# Covering a Mixed Helical Surface on a uS7 Domain Protein

A surface that mixes hydrocarbon with charge poses two problems at once: a binder must match the shape of the nonpolar side chains and compensate any polar group it takes out of water. The small ribosomal subunit protein uS7 domain-containing protein from Cryptophyceae presented such a site, with leucines and phenylalanines lying among lysines and arginines. A structure prediction model supplied all the structures and binding outcomes described here, and none was measured.

Target sequence: MSVNIKKKLLISAYLKLFLKQGKQGKTEKLLKLSFSNLKKIKQMNPLLLFLDFIKKARPFCEVKSLRIRGSIQKIPVIIKQNRQKSLVLRWLLTNTVSRNEKTIVESLSKELIETVALQSRTIKVCDEMHKSAELNKIFIQFKN

Starting minibinder, 63 residues: DEELEAAFLKVFLVMVEAFIKVDEIEEESDEGDEEADERKDAIFEEAISKIESIFQNYWERNQ

Folding the sequences together gives this model.
């Protein structure tokens, strides 16, 4: 199942809807009402919230699919620092868009807060990536 | 309140712009293309820098 591909298509569709709808007068009023949860965030430094999000969600190991002798093998690899940040931001966007809040800003802010509290979908994806890498650790020894 | 909401909207748009650029690279490349991966990583790293700047500017103006 191509969950990442479907989420990518969903993001594109949502962006088109957001661009068409988000600046109209009625939409602006509804957006402000839906943003009531942002009051909790305005007492925080959002830069510190974002930096803490990156720190907690950064993956250090991932599994790459490699073709070895005609079969696909899952090999754990250490993730370069630039790619760690790239994955985190990608996960933030895809998980924000998949949330069910009324506005995208509410979804984004909740994903950040929940990640810092270690309770978000982004954290689950990171943990699953690390668990998968641990399970496939034996293949690193074969690649020496 | 409205400034914080505007900051989050700007952050979202930065992420969207980065994702569109990355999507174009992914359409041109296959899985495992290291040069394409480096280009995509650079786009997201730039996006992160913009996001940090957006939040820093908001915080400095609203202390």
């Amino acid at each position: 199942m191509s969950v990442n591909i479907k989420k990518k298509l969903l993001i594109s569709a949502y962006l088109k809807l957001f661009l068409k709808q988000g600046k109209q007068g009625k939409t602006e009023k509804l957006l402000k009402l839906s943003f009531s949860n942002l009051k909790k965030i305005k007492q925080m430094n959002p830069l510190l919230l974002f930096l803490d999000f990156i720190k907690k969600a950064r993956p250090f190991c991932e599994v790459k699919s490699l073709r070895i002798r005609g079969s696909i093998q899952k090999i754990p690899v250490i993730i370069k620092q630039n790619r760690q940040k790239s994955l985190v931001l990608r996960w933030l966007l895809t998980n924000t868009v998949s949330r069910n809040e009324k506005t995208i800003v509410e979804s984004l802010s909740k994903e950040l807060i929940e990640t810092v509290a270690l309770q978000s979908r982004t954290i689950k994806v990171c943990d699953e990536m690390h668990k998968s890498a641990e399970l496939n650790k034996i293949f690193i020894q074969f690649k020496n | 309140d409205e400034e914080l909401e505007a900051a989050f909207l700007k952050v979202f748009l930065v992420m969207v712009e980065a994702f569109i650029k990355v999507d174009e690279i992914e359409e041109e490349s296959d899985e495992g293309d290291e040069e394409a991966d480096e280009r995509k990583d650079a786009i997201f790293e730039e996006a992160i820098s913009k996001i940090e700047s957006i939040f820093q500017n908001y915080w400095e103006r609203n202390q």

The binder met the target with two helices. Each candidate carried mutations made on the template, meaning the best design at that point, and was compared with it.

## The helix faces and the nonpolar patch

For V to L at position 16 together with D to Y at position 23, the predicted verdict was strongly unfavorable. On the binder's first helix, V16 had rested against target L15, whereas L16 only grazed target L19. Binder D23 had scarcely reached target K8, but Y23 lay against target K8, S12, L93 and V97. The pose also changed, so the tyrosine's contacts belonged to a different, apparently poorer arrangement.

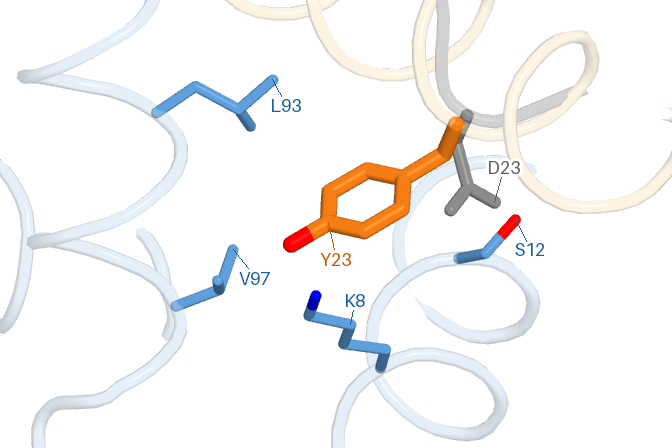
D to Y at position 23 near target K8, S12, L93 and V97, with the old binder laid onto the new pose, the old side chain gray, the new one orange and target residues blue. Dashes in these pictures mark polar contacts in a single prediction; the discussion ignores those that don't recur across predictions.

Against the template, F to L at position 55 was computed to be far worse. On the second helix, binder F55 had covered target P46, L47 and F50, and the candidate could not be placed reliably. Leucine kept the nonpolar character, which suggested that the ring's breadth mattered.

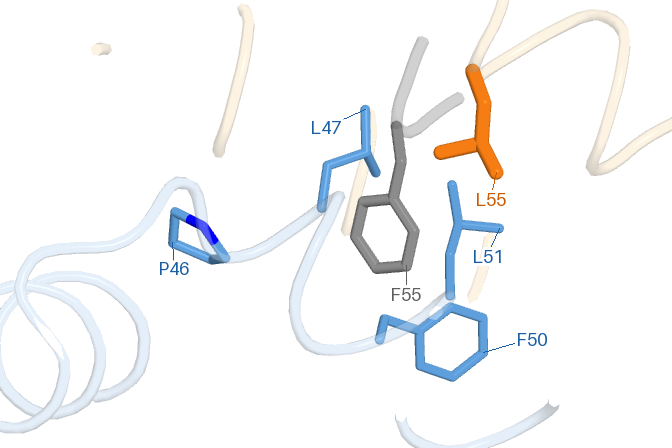
F to L at position 55, with target P46, L47, F50 and L51.

Incorporating M to G at position 15 was expected to reduce affinity sharply. Binder M15 had reached from the first helix into target L89, L92, L93 and L108. With glycine, no dependable pose emerged. Removing the side chain probably left this leucine cluster unfilled and may also have loosened the helix.

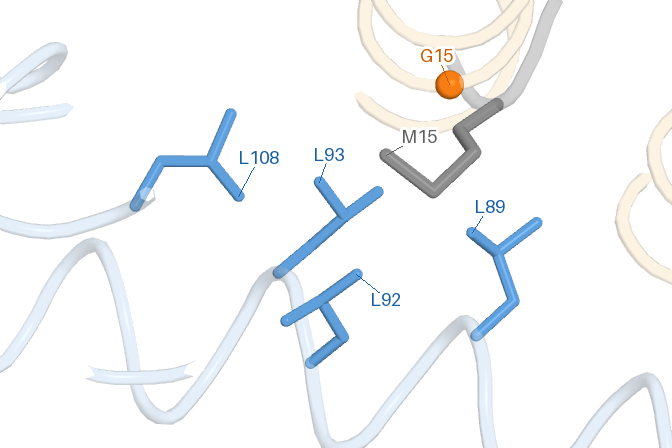
M to G at position 15, with target L89, L92, L93 and L108.

Next, M to V at position 15 was examined. Modelled binding was greatly diminished, and the binder's placement was uncertain. Valine, though nonpolar, is short and branches close to the backbone. Like glycine, it presumably lacked the reach that had carried methionine in among the target's leucines.

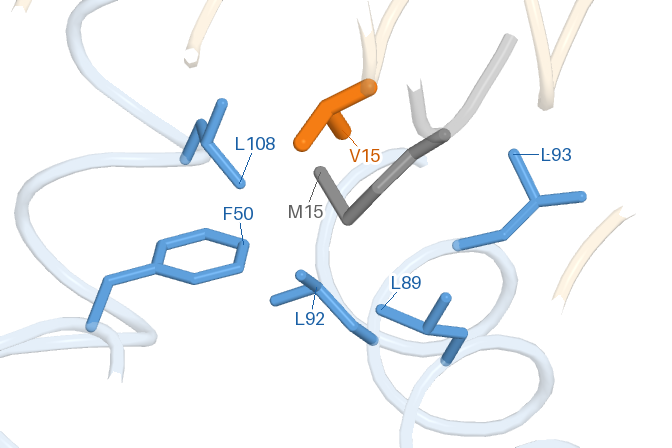
M to V at position 15, with target F50, L89, L92, L93 and L108.

For F to D at position 8, the computed verdict was heavily unfavorable. Binder F8, on the first helix, had nestled among target I41, V105, L108, S109 and L112. The candidate had no well-defined pose, consistent with the cost of stripping water from a carboxylate in a largely nonpolar pocket.

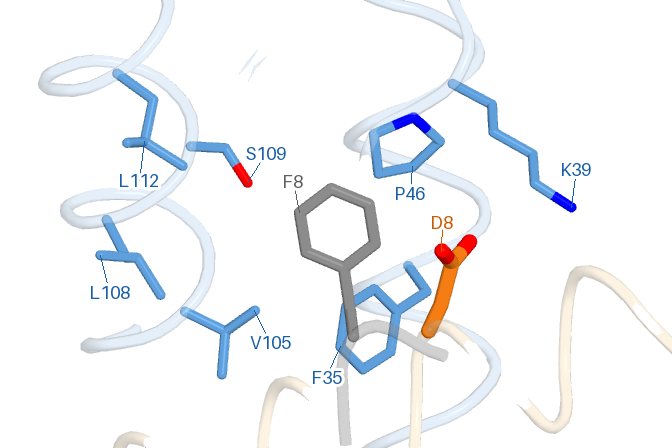
F to D at position 8, with target residues including V105, L108, S109 and L112.

Relative to the template, F to H at position 8 with I to R at position 51 was predicted to be much worse. Histidine offered the pocket around target L108 a smaller, more polar ring, while arginine put charge where binder I51 had met target F50. Either could have accounted for the unresolved pose.

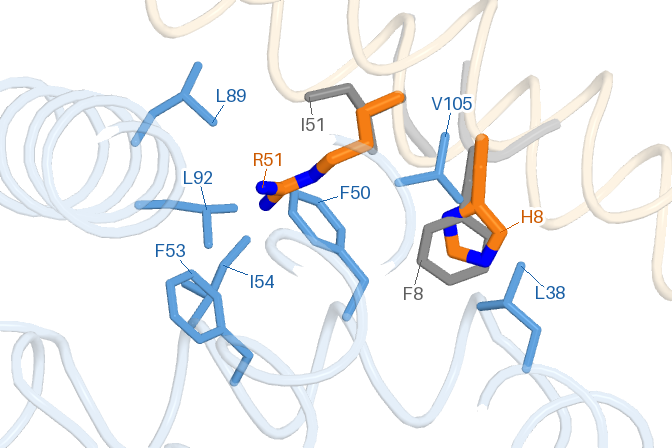
F to H at position 8 and I to R at position 51, laid onto the template's pose, with target residues including L38, F50, L89 and V105.

Introducing E to F at position 26 and I to N at position 51 was expected to cut affinity severely. Binder E26 had formed a salt bridge with target R90, which phenylalanine could not supply, and asparagine put a polar amide where isoleucine had touched target F50. No trustworthy pose remained, and the two effects could not be separated.

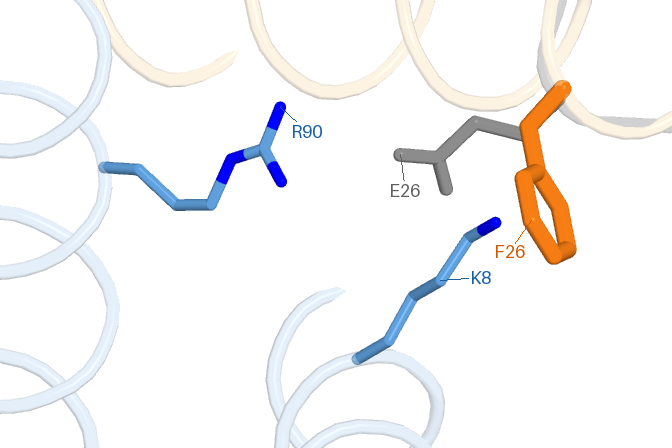
E to F at position 26, laid onto the template's pose, with target K8 and R90.

## The aromatic contacts and their flanks

Here F to Y at position 44 was examined with F to W at position 55. Predicted binding fell steeply. Binder F44 had lain across target S86, L89 and R90, and binder F55 across target P46, L47 and F50. Both replacements were aromatic, yet the placement became unreliable, perhaps because the added hydroxyl or the larger indole fitted poorly.

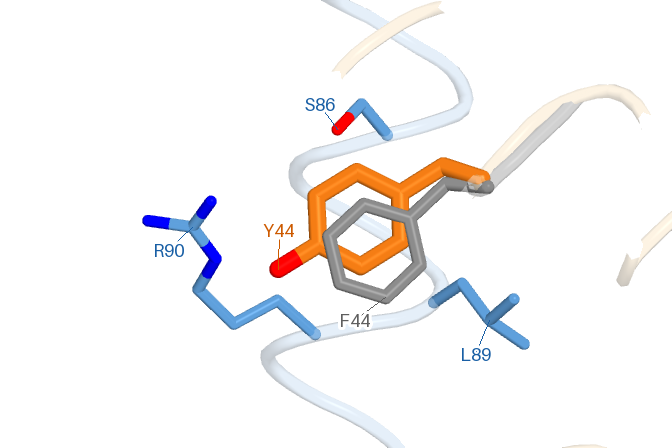
F to Y at position 44, laid onto the template's pose, with target S86, L89 and R90.

The modelled verdict on L to Q at position 4 with V to H at position 22 was very unfavorable. Binder L4 had leaned on target I41 and K42, while binder V22 had only brushed target R90. The loss of leucine's nonpolar contact was a plausible cause, but without a settled pose the histidine could not be excluded.

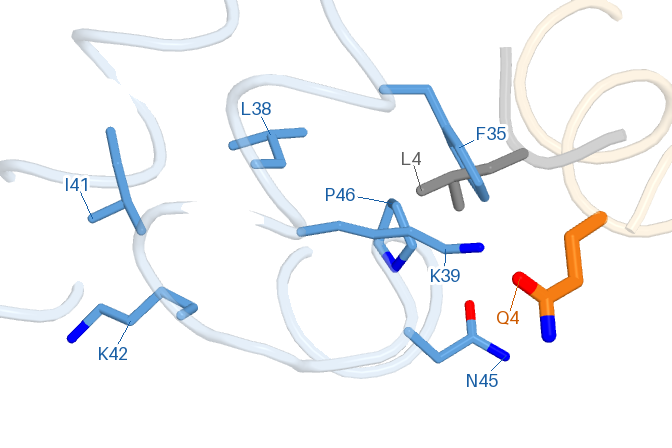
L to Q at position 4, with target residues including L38, I41, K42 and P46.

Compared with the template, F to W at position 8 plus Y to M at position 58 was computed to be far worse. The pose was again uncertain. Tryptophan may have crowded the pocket around target V105 and L108, or methionine may have substituted poorly for the ring that binder Y58 had set against target P46.

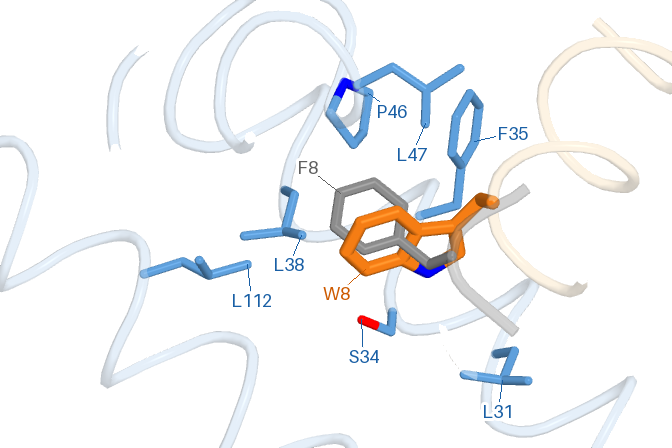
F to W at position 8, with target residues including L31, F35, L38 and L112.

Incorporating F to I at position 12 and F to Y at position 55 was predicted to lower affinity greatly. Binder F12 had spanned target L15, L93, V97 and I104, a space that isoleucine might not fill. The other mutation added a hydroxyl to the ring that had faced target P46, L47 and F50. No reliable pose was available to distinguish these explanations.

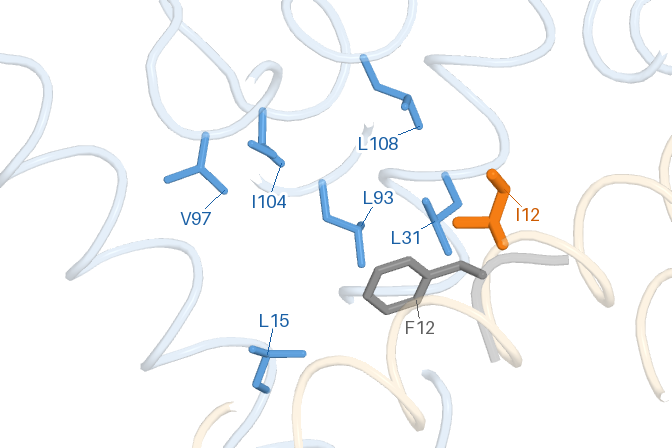
F to I at position 12, with target residues including L15, L93, V97 and I104.

The next candidate carried F to L at position 44. Modelled binding was essentially unaffected, and the template was retained. Binder L44 kept the contact with target S86 but gave up target L89 and R90. Meanwhile binder F19 picked up target L89, possibly in compensation, and binder D41 lost target R83. A ring at position 44 thus appeared dispensable.

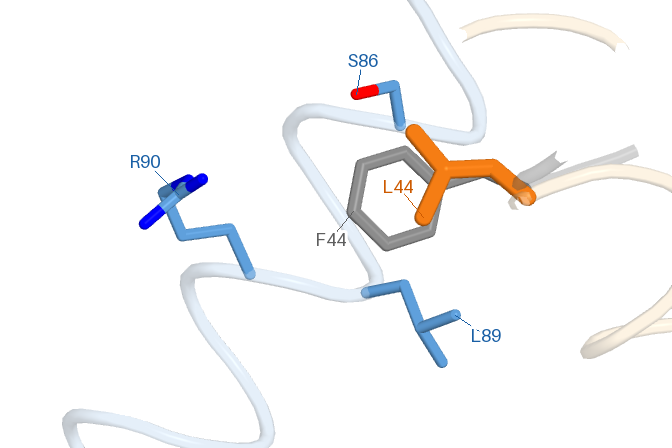
F to L at position 44, with target S86, L89 and R90.

For F to T at position 8, the predicted verdict was strongly unfavorable. Small, polar threonine probably could not span the space between target I41, V105 and L112, and the binder found no clear placement. Since threonine is neutral, charge alone could not explain the losses at this position.

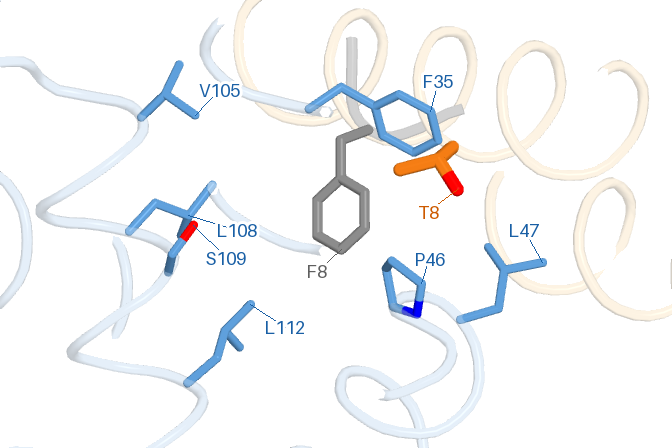
F to T at position 8, with target residues including V105, L108, S109 and L112.

## The margins of the interface

Against the template, F to Q at position 19 was predicted to be better, and this candidate became the new template. Binder F19 had contacted target I11 and L93, whereas Q19 kept only the latter, and binder D41 lost its contact with target N82. These changes did not explain the gain, although an amide might suit a partly exposed margin better than a ring.

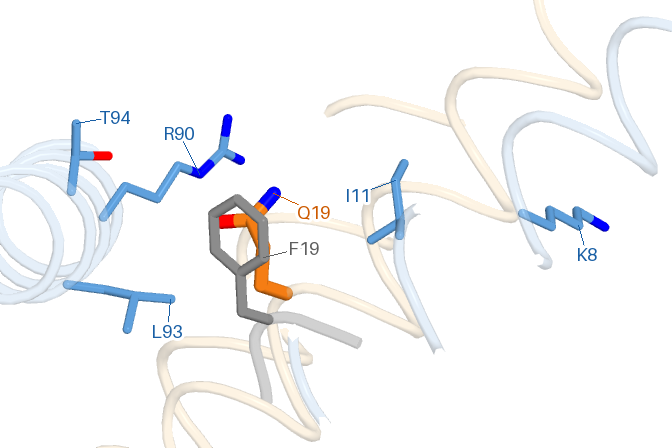
F to Q at position 19, with target K8, I11, R90, L93 and T94.

Adding L to T at position 4 and D to Y at position 41 was expected to reduce affinity drastically. In this template, binder L4 only skimmed target P46, and T4 settled against target L38 instead. Binder D41 had touched target R83 and S86 and hydrogen-bonded to the serine. Y41 lay against target N82 and R83 without that bond, a possible cause that this pairing did not isolate.

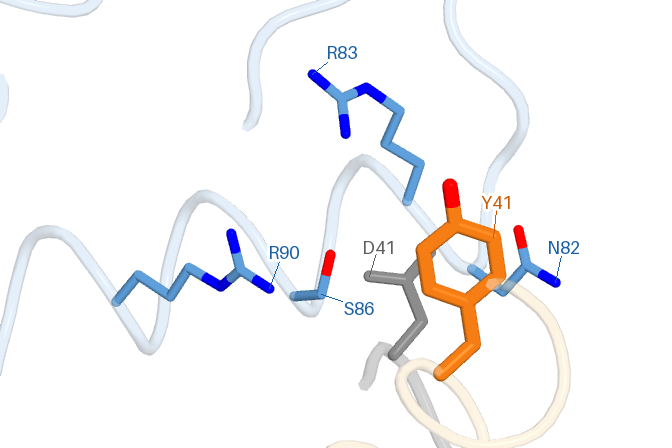
D to Y at position 41, with target N82, R83, S86 and R90.

Here E to N at position 45 was examined with E to I at position 52. Predicted binding was enhanced, and both mutations joined Q19 in the template. Binder E45 had simply touched target N82, whereas N45 also hydrogen-bonded to its backbone. Binder I52 met target L47, F50 and L51, just as E52 had, but without bringing a charge to them. On the first helix, binder L13 gained target L15, and binder V16 and I20 gained target I11. The new bond, the better nonpolar match or both could have been responsible.

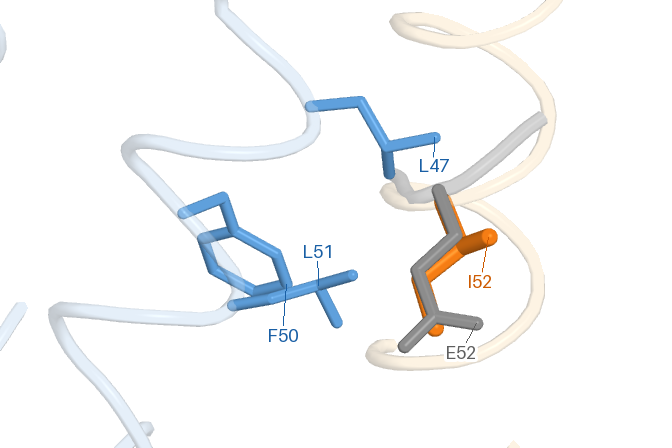
E to I at position 52, with target L47, F50 and L51.

The computed verdict on E to A at position 27 with F to Y at position 55 was neutral, and neither was kept. Alanine gave up a salt bridge to target K8, while binder Y55 still covered target P46, L47 and F50. Binder L9, L13 and V16 lost touch with target V105, L15 and I11, respectively. Tyrosine's acceptability here pointed to position 12 as the likelier cause of the earlier paired loss, although the template had since changed.

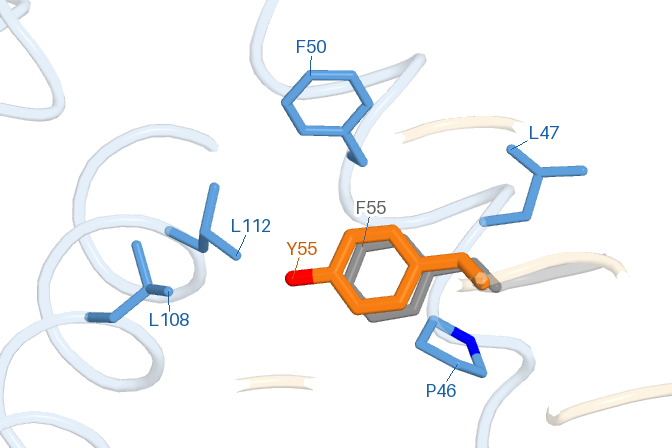
F to Y at position 55, with target P46, L47, F50, L108 and L112.

Relative to the template, E to I at position 5 with Q to F at position 56 was predicted to be worse and was not carried forward. Binder I5 kept the glutamate's contact with target L38 and added target L31, while binder F56 met target L47 as glutamine had. Binder V16, however, lost target I11 and L15. The new hydrocarbon may have shifted the first helix away from contacts it already had.

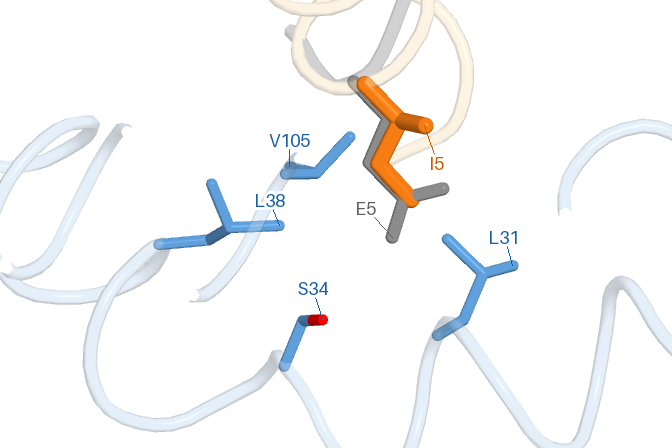
E to I at position 5, with target L31, S34, L38 and V105.

## The interface as a whole

The best design combined F to Q at position 19, E to N at position 45 and E to I at position 52. It was predicted to be far better than the starting binder, and its interface was modelled with confidence.

Final sequence: DEELEAAFLKVFLVMVEAQIKVDEIEEESDEGDEEADERKDAIFNEAISKIISIFQNYWERNQ

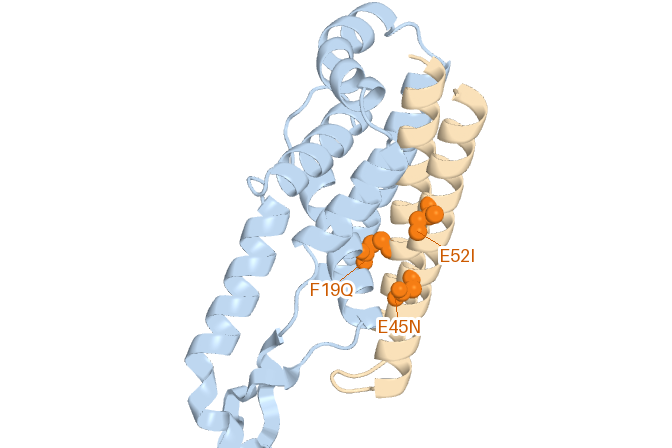
The final complex, with the target pale blue, the binder pale orange and the mutated side chains Q19, N45 and I52 as orange spheres.

The predictions favored a closely fitted nonpolar core. On the binder's first helix, this meant phenylalanine at position 8, the long, flexible methionine at 15 and probably phenylalanine at 12. On the second, it meant a ring at 55, with tyrosine tolerated in one setting. Paired mutations also suggested that aliphatic side chains suited positions 51 and 52, facing target F50, while position 44 accepted leucine as well as phenylalanine.

At the margins, the predictions favored glutamine at position 19 and, less certainly, compact hydrogen-bonding groups at 41 and 45. In the final model, binder D41 bonded to target S86 and formed a salt bridge with target R90, and binder N45 bonded to the backbone of target N82. The changes to avoid, on these predictions, were shrinking the side chains at 8, 15 or 55, bringing polarity or charge into the core, and adding bulky rings at the edges merely to gain contact.